# Fitting a minibinder to a phage antirepressor domain protein

This site asks a binder to cover greasy side chains while accommodating the arginines and lysine around them, which are costly to bury without a polar partner. It belongs to a phage antirepressor N-terminal domain-containing protein from Azospirillum and consists of helices and a short loop. All structures and binding effects here are computed, and none has been measured.

Target sequence: MKHELTTVEFHGATLIAVRGETPAETLVAMKPVVEGMGLDWEEQRRKLHRHPVLASALTFATVQMPGDDQRREWAFLPLTRVNFWLATVQPGRVTNPATKAKVIEYQTKCADVLFAHFFGKAAGVPVSLTQKLVLVREARLSGFSKAELQEMWIDLGLPATEGMKARVLRRQPDLFGSRPLGQA

Starting binder: SDKFAILLLKLLYKIKNDKNYTKKEFEKDFEKELGNDFDEKDIDFALDIFDLMYDIDDEKEKQ

This is the structural model for those sequences.
């Protein structure tokens, strides 16, 4: 038996999967997901085959699903692509109102995550960024030198120019060995 | 505050992407977006953060 069925939790739902070595390698059966959301399987199956990001990861396996007395071929996506597929769902196609609300909430959070990602490692969101800035501000008021503040800034993972990073590394690594402060 | 932190992050991205972006331009952009919502202590801090991105000697001749 090539594939052993398992389950994975995804946004409060239990999905049928085959396990890989990592969550990114966990393959999710797509038909139960699509139909569980009240979406049309044939329409979504065609999207899975046509969309380059989804089609490149689409995998097929013959398994016996719960509630089915036959082994059948099923379409699978890795969990990372299920995330992307869910972002492409048109909320107006979702018939269940509670499920529609969850899709909209998910897609809104996806937009926030993408914004945070493209603005750097400070994806720690305003609360975490604000806390790091408080630490830097307090160190500055306590008389830390510019060099010490630069080291702290980089150790906290705040966005820095490549020139700044290079200068700090040249000044520091041999004197401190491998002692990065506040390593992420 | 959260508004200050978010704005500082956005302007730091501009510093990273534009090597000709000056301290005066950073100050002007910061003040324009903040309006009267934040005090001089926040602006002074932001300007010192700008200075962290560059060593003084490297940037004196450009200004």
């Amino acid at each position: 038996m090539k594939h052993e069925l398992t389950t994975v939790e995804f946004h409060g739902a239990t999905l049928i999967a085959v396990r890989g070595e990592t969550p990114a390698e966990t393959l999710v059966a797509m038909k139960p997901v699509v139909e569980g959301m009240g979406l049309d399987w044939e329409e979504q199956r065609r999207k899975l085959h046509r969309h380059p990001v989804l089609a490149s990861a689409l995998t097929f396996a013959t398994v016996q699903m719960p509630g089915d007395d036959q082994r059948r071929e099923w379409a699978f996506l890795p969990l990372t692509r299920v995330n992307f597929w869910l972002a492409t769902v048109q909320p107006g196609r979702v018939t269940n109102p509670a499920t529609k609300a969850k899709v909209i909430e998910y897609q809104t959070k996806c937009a926030d995550v993408l914004f945070a990602h493209f603005f750097g490692k400070a994806a720690g969101v305003p609360v975490s960024l604000t806390q790091k800035l408080v630490l830097v501000r307090e160190a500055r008021l306590s008389g830390f030198s510019k060099a010490e503040l630069q080291e702290m800034w980089i150790d906290l993972g705040l966005p820095a120019t490549e020139g700044m990073k290079a200068r700090v590394l040249r000044r520091q690594p041999d004197l401190f060995g491998s002692r990065p402060l506040g390593q992420a | 505050s959260d508004k200050f932190a978010i704005l500082l992050l956005k302007l730091l991205y501009k510093i990273k992407n534009d090597k000709n972006y000056t301290k005066k331009e950073f100050e002007k952009d910061f003040e324009k977006e903040l309006g009267n919502d934040f005090d001089e202590k926040d602006i002074d801090f932001a300007l010192d953060i700008f200075d962290l991105m560059y060593d003084i000697d490297d940037e004196k001749e450009k200004q």

The helical, 63-residue binder contacts the site mainly through helices 1 and 3. Residues numbered above 63 always belong to the target, and the others named here belong to the binder. Each candidate is made from and compared with the parent, the best design so far.

## 1. F45W/D58Q

F45, in helix 3, lies against target L133, V136, R137 and R140, while D58 in helix 4 forms a salt bridge with R167. Predicted binding is weaker, and the starting design remains the parent. The candidate has no reliable pose to inspect. Losing the charge pair could matter, but its effect cannot be separated from that of the larger ring.

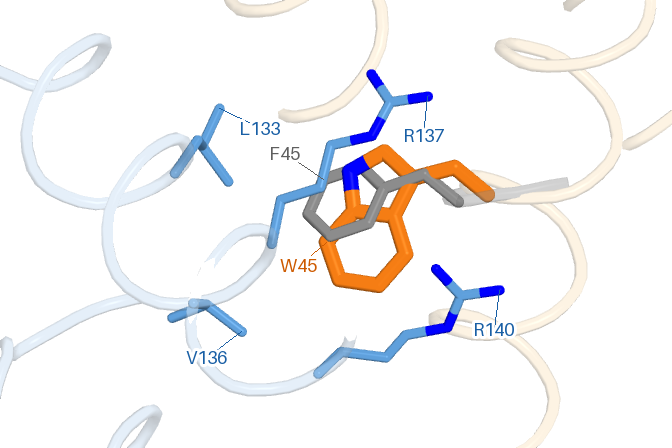
F45W beside target L133, V136, R137 and R140, with the old side chain gray, the new one orange and target residues blue. The close-ups each come from a single predicted structure, whose polar contacts are dashed; the discussion ignores those that don't recur across predictions.

## 2. K16A/F45W

The same ring enlargement is paired with a mutation in helix 1, where K16 touches target P159 and A160, hydrogen-bonds to the A160 backbone and sits near K165. This candidate comes out ahead in the prediction and becomes the parent.

A16 still touches A160, and W45 covers V136, R137 and R140. Elsewhere, L9 reaches L133 but leaves P159, and D2 loses its hydrogen bond to T130. Removing the lysine plausibly relieves repulsion from K165, while an indole suits the flat faces of arginines. Either could contribute.

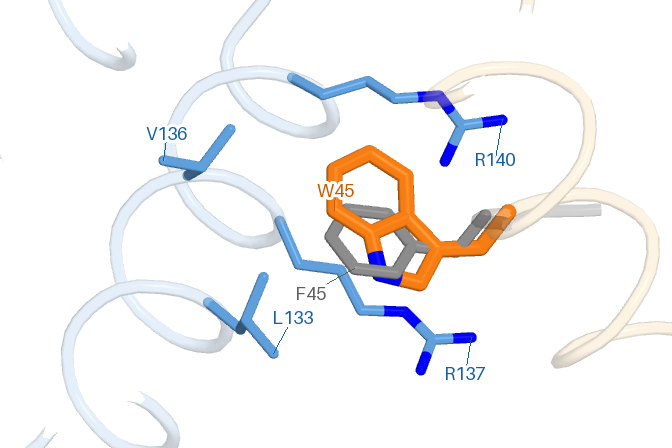
F45W with target L133, V136, R137 and R140.

## 3. M53L/D55N

M53 ends helix 3, nestling against target W153, A160, T161 and M164, and D55 in the following loop pairs with R167. The mutations are predicted to destabilize the complex greatly and are dropped. No dependable pose emerges. A branched leucine may fit poorly where a flexible chain lay, and asparagine gives up a charge, but neither explanation is tested alone.

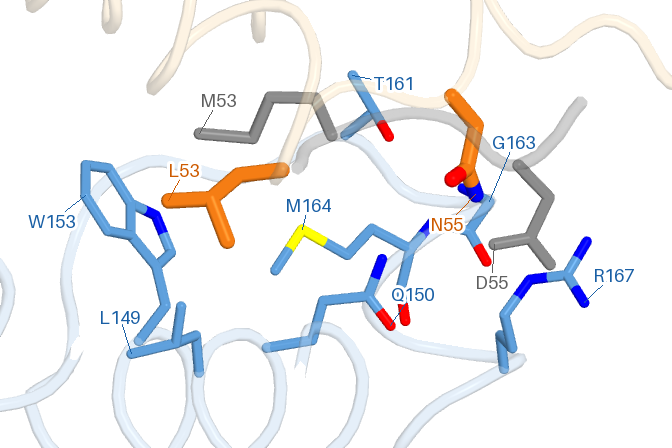
M53L/D55N among target residues including W153, T161, M164 and R167.

## 4. A16L/Y54I

A16 touches target A160. Y54, in the binder's loop, rests on T161 and makes a backbone hydrogen bond with K146. The pair falls behind in the prediction, so the parent stays. L16 adds contact with T161, but I54 only grazes K146 and R167, and L9 slips off L133. The added bulk may shift helix 1, or the tyrosine's contacts may be missed.

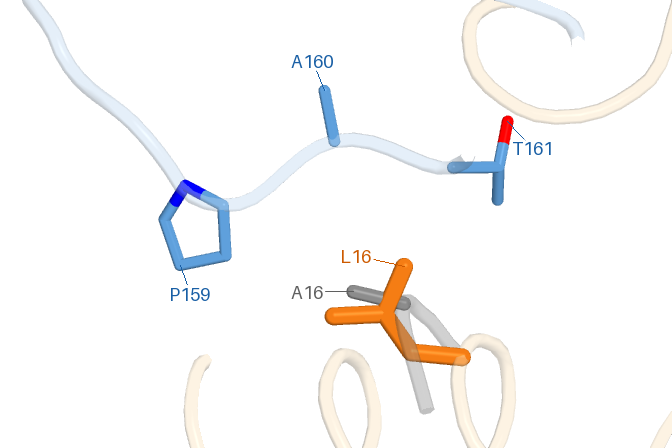
A16L beside target P159, A160 and T161.

## 5. L9A/Y13N

In helix 1, L9 meets target L129 and L133, and Y13 leans on P159. Predicted binding is much weaker, and neither mutation is kept. The model cannot place this binder with confidence. Shortening L9 probably leaves the target leucines poorly covered, although asparagine, a poor helix former, could also contribute.

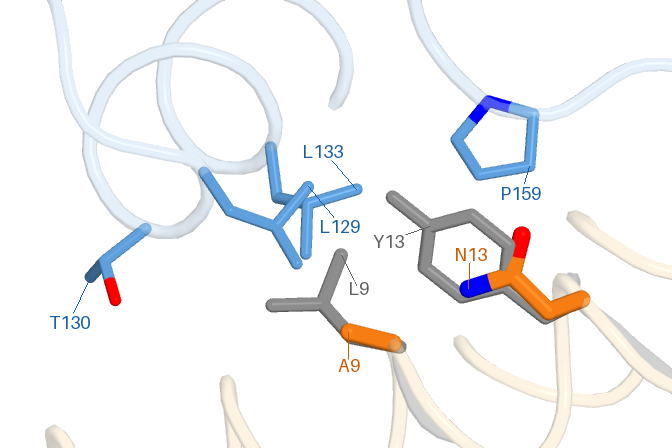
L9A/Y13N with target L129, T130, L133 and P159.

## 6. L12V/K41E/M53Q

L12 in helix 1 contacts target W153 and P159, and K41 in helix 3 makes a backbone hydrogen bond with R137. M53 sits among W153, A160, T161 and M164. Together, the mutations are predicted to stabilize the complex, giving a new parent.

V12 keeps the leucine's partners, and E41 forms a salt bridge with R140. Q53 gives up most of methionine's packing, but keeps its backbone bonds to T161 and R167 and adds a side-chain hydrogen bond to the T161 backbone. Better charge matching and a polar partner for the target loop are both plausible reasons.

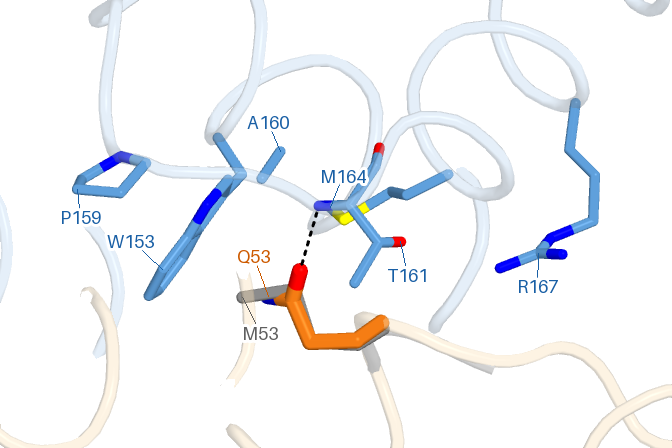
M53Q with target W153, P159, A160, T161, M164 and R167.

## 7. A16L/D51A

A16 now touches target P159 and A160, while D51 in helix 3 makes a backbone hydrogen bond with K146. The prediction puts this candidate behind, and it is set aside. A51 preserves that bond and L16 again reaches T161, so the contacts show no obvious defect. A16L is common to this loss and candidate 4, which suggests, without isolating it, that leucine is too bulky here.

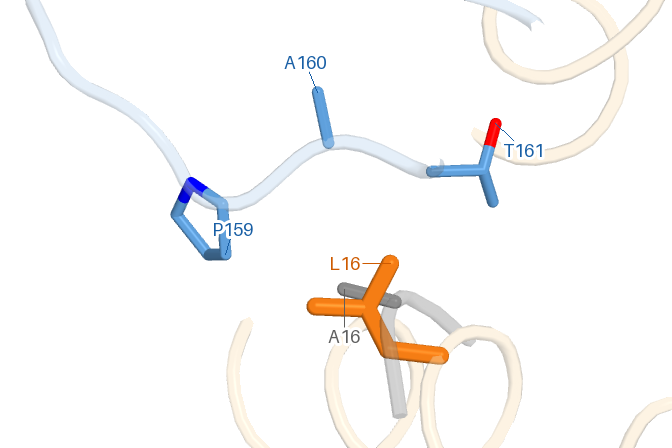
A16L next to target P159, A160 and T161.

## 8. V12I/L52I

V12 lies on target W153 and P159. L52, in helix 3, fits among K146, L149, Q150 and W153. These mutations are predicted to destabilize the complex severely, leaving the parent in place.

I12 adds L133, while I52 picks up M164 but loses its packing against L149 and Q150. Position 12 has already accommodated both leucine and valine, so suspicion leans toward position 52, where branching nearer the backbone may spoil the fit.

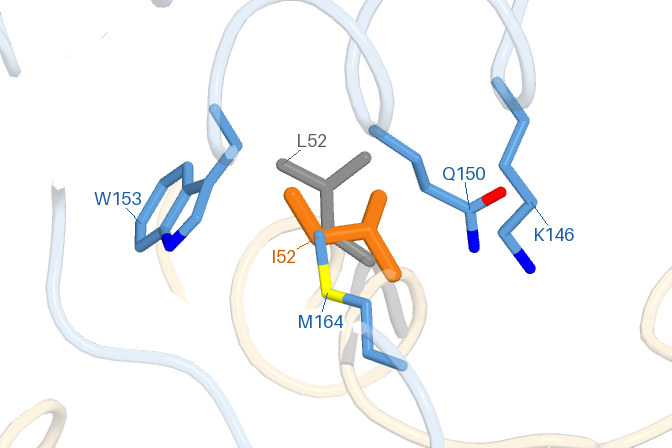
L52I with target K146, Q150, W153 and M164, the old binder laid onto the new pose.

## 9. E41M/I49K/D58S

E41 pairs with target R140, I49 in helix 3 sits against W153, and D58 has no persistent partner at this stage. The candidate comes out far behind in the prediction and is discarded. With no trustworthy pose, the cause is uncertain. Likely costs are the lost salt bridge and a lysine placed in a hydrophobic contact on an already positive target surface.

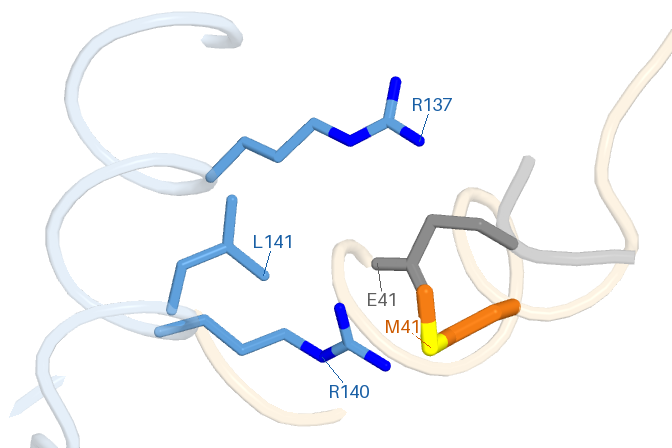
E41M with target R137, R140 and L141, the variant laid onto the earlier design's pose.

## 10. D55E/E59N

D55 now hydrogen-bonds to target Q150 and forms salt bridges with R167 and R171. E59, in helix 4, makes no lasting contact. Predicted binding drops sharply, so the parent is retained. E55 holds R167 but loses Q150 and R171, and N59 finds no partner. The longer acid may misplace its carboxylate, though asparagine could also unsettle helix 4.

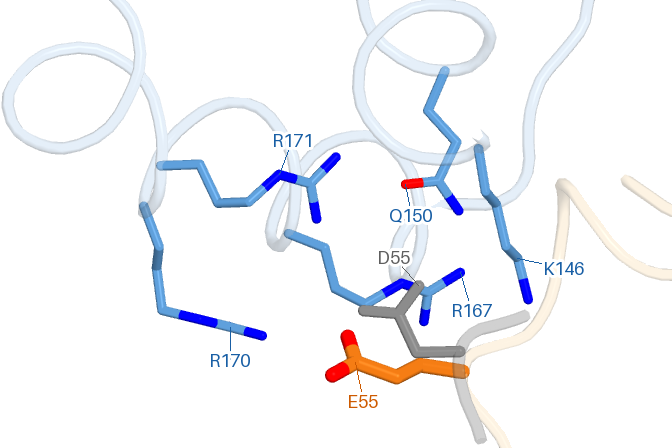
D55E with target K146, Q150, R167, R170 and R171.

## 11. F4V/D58E

F4 in helix 1 only brushes target R137, and D58 has no stable contact. Predicted binding is stronger, and both mutations are carried forward. V4 makes no regular contact, whereas E58 forms a salt bridge with R167 and Y54 returns to T161. Glutamate's extra reach is an appealing explanation, but removing the phenylalanine may also help.

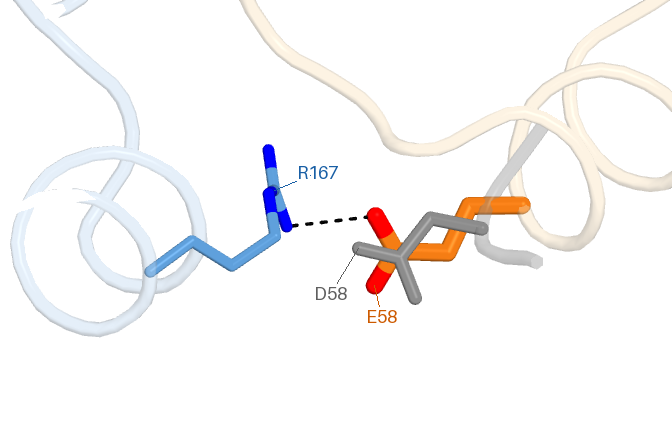
D58E and target R167.

## 12. E58K/E59H

Both helix 4 glutamates have salt bridges in this parent, E58 with target R167 and E59 with K146. Replacing them is predicted to destabilize the complex, and the parent stands. Neither new side chain finds a lasting partner, and Y54 loses its backbone bond to K146. Putting a positive charge near R167 is a likely liability.

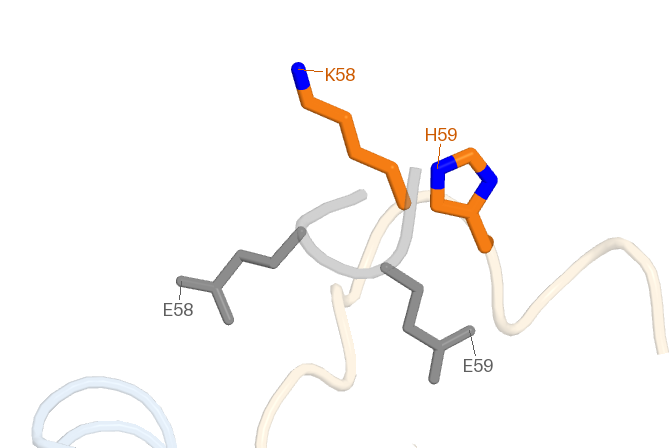
E58K/E59H with the old binder laid onto the new pose and no target residue close enough to draw.

## 13. Y13E/E59L

Y13 rests on target P159, and E59 pairs with K146. This combination moves ahead in the prediction and takes over as parent.

E13 still touches P159, while L59 scarcely meets K146 and D55 loses its salt bridge to R167. Meanwhile, L8 and W45 both gain contact with L133. Improved hydrophobic packing may outweigh the lost charge pairs, though the contacts do not show how the mutations produce it. The result also suggests that position 13 needs no ring and position 59 no acid.

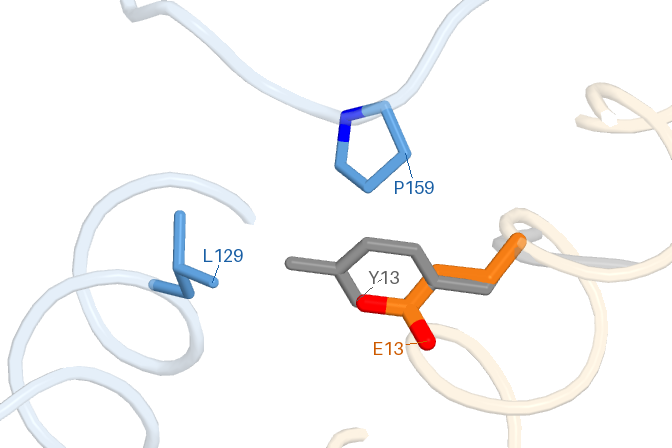
Y13E near target L129 and P159.

## 14. L8S/E58P

L8 in helix 1 covers target L133, and E58 pairs with R167. Predicted binding is far weaker, and the mutations are not adopted. S8 hardly reaches L133, P58 has no regular partner, and L52 loses contact with K146. The loss probably reflects some mix of reduced hydrophobic burial, the missing salt bridge and proline disturbing helix 4.

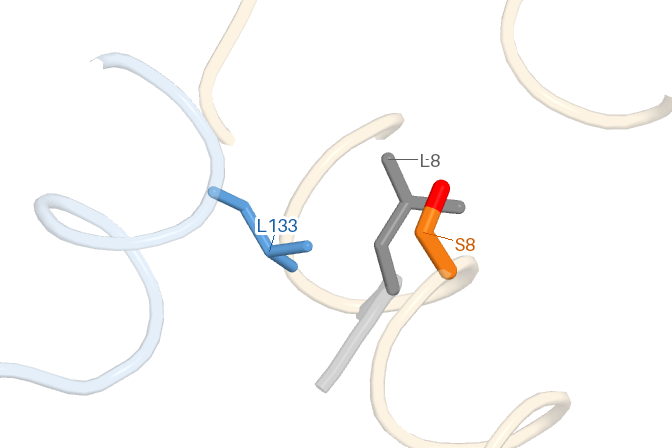
L8S beside target L133.

## 15. I15V/D51N

I15 in helix 1 makes only glancing contact with target T161, and D51 bonds to K146 through the backbone. Predicted binding is essentially unchanged, so the parent is kept. V15 and N51 reproduce those contacts, as might be expected for a peripheral side chain and a backbone interaction. Charge at position 51 appears dispensable.

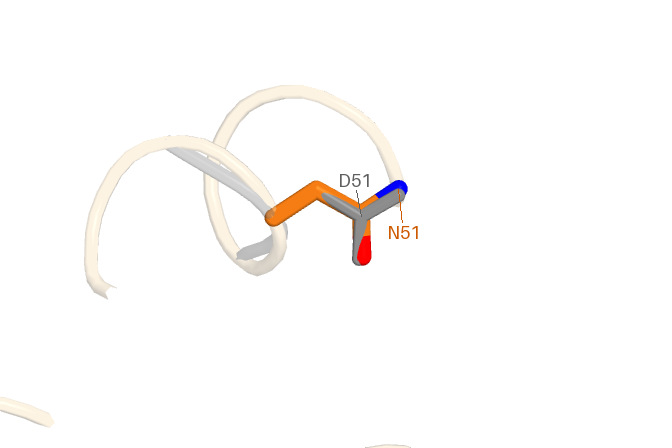
D51N with the old binder laid onto the new pose and no target residue near enough to draw.

## 16. D42W/Q53I/D55P

D42 in helix 3 forms a salt bridge with target R137, Q53 hydrogen-bonds to T161 and R167, and D55 lightly touches K146 and R167. The prediction places this candidate far behind, and it is not retained.

W42 only skims V134 and R137, and E41 switches from R140 to R137. I53 gains W153 but loses the side-chain bond to T161 and the backbone bond to R167, while P55 barely reaches R167. The lost polar contacts probably matter, and proline may distort the loop.

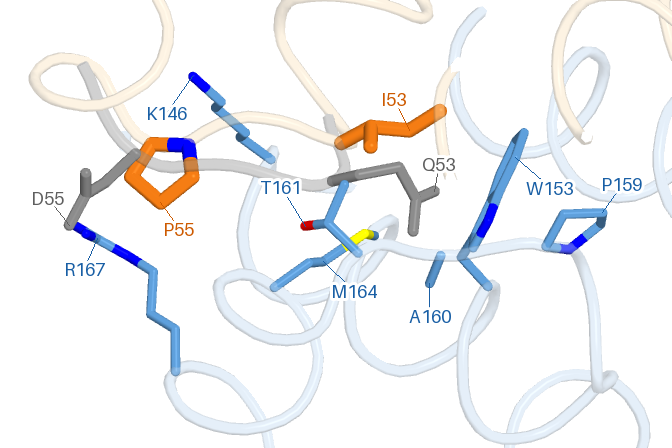
Q53I/D55P among target residues including K146, W153, T161 and R167.

## The resulting design

Candidate 13 is the best overall, with a confidently modelled interface and much stronger predicted binding than the start. It carries F4V/L12V/Y13E/K16A/K41E/F45W/M53Q/D58E/E59L.

Final binder: SDKVAILLLKLVEKIANDKNYTKKEFEKDFEKELGNDFDEEDIDWALDIFDLQYDIDELKEKQ

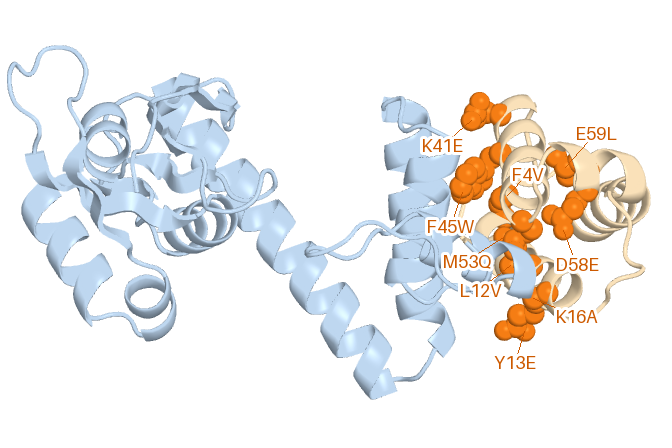
The final complex, with the target pale blue, the binder pale orange and side chains that differ from the start as orange spheres.

## What this target wants

Mutations always came in groups, so individual preferences are inferences. The predictions favor a hydrophobic center: binder L8 and L9 against the target's L129/L133 patch, V12 and I49 against W153, and L52 reaching toward L149. A broad aromatic at position 45 covers L133 and V136 along with R137 and R140.

Around that center, they favor well-placed acids, with E41 and D48 pairing with target R140, D42 with R137, and E58 with R167. Beside the target loop, a small residue suits position 16, and an unbranched hydrogen-bond donor suits position 53. Y54 and D55 are worth keeping, while positions 15 and 51 appear to tolerate conservative changes.

The predictions argue against shrinking L8 or L9, bulk at 16 or 42, isoleucine at 52, branched hydrophobes at 53, lysine at 49 or 58, and proline at 55 or 58.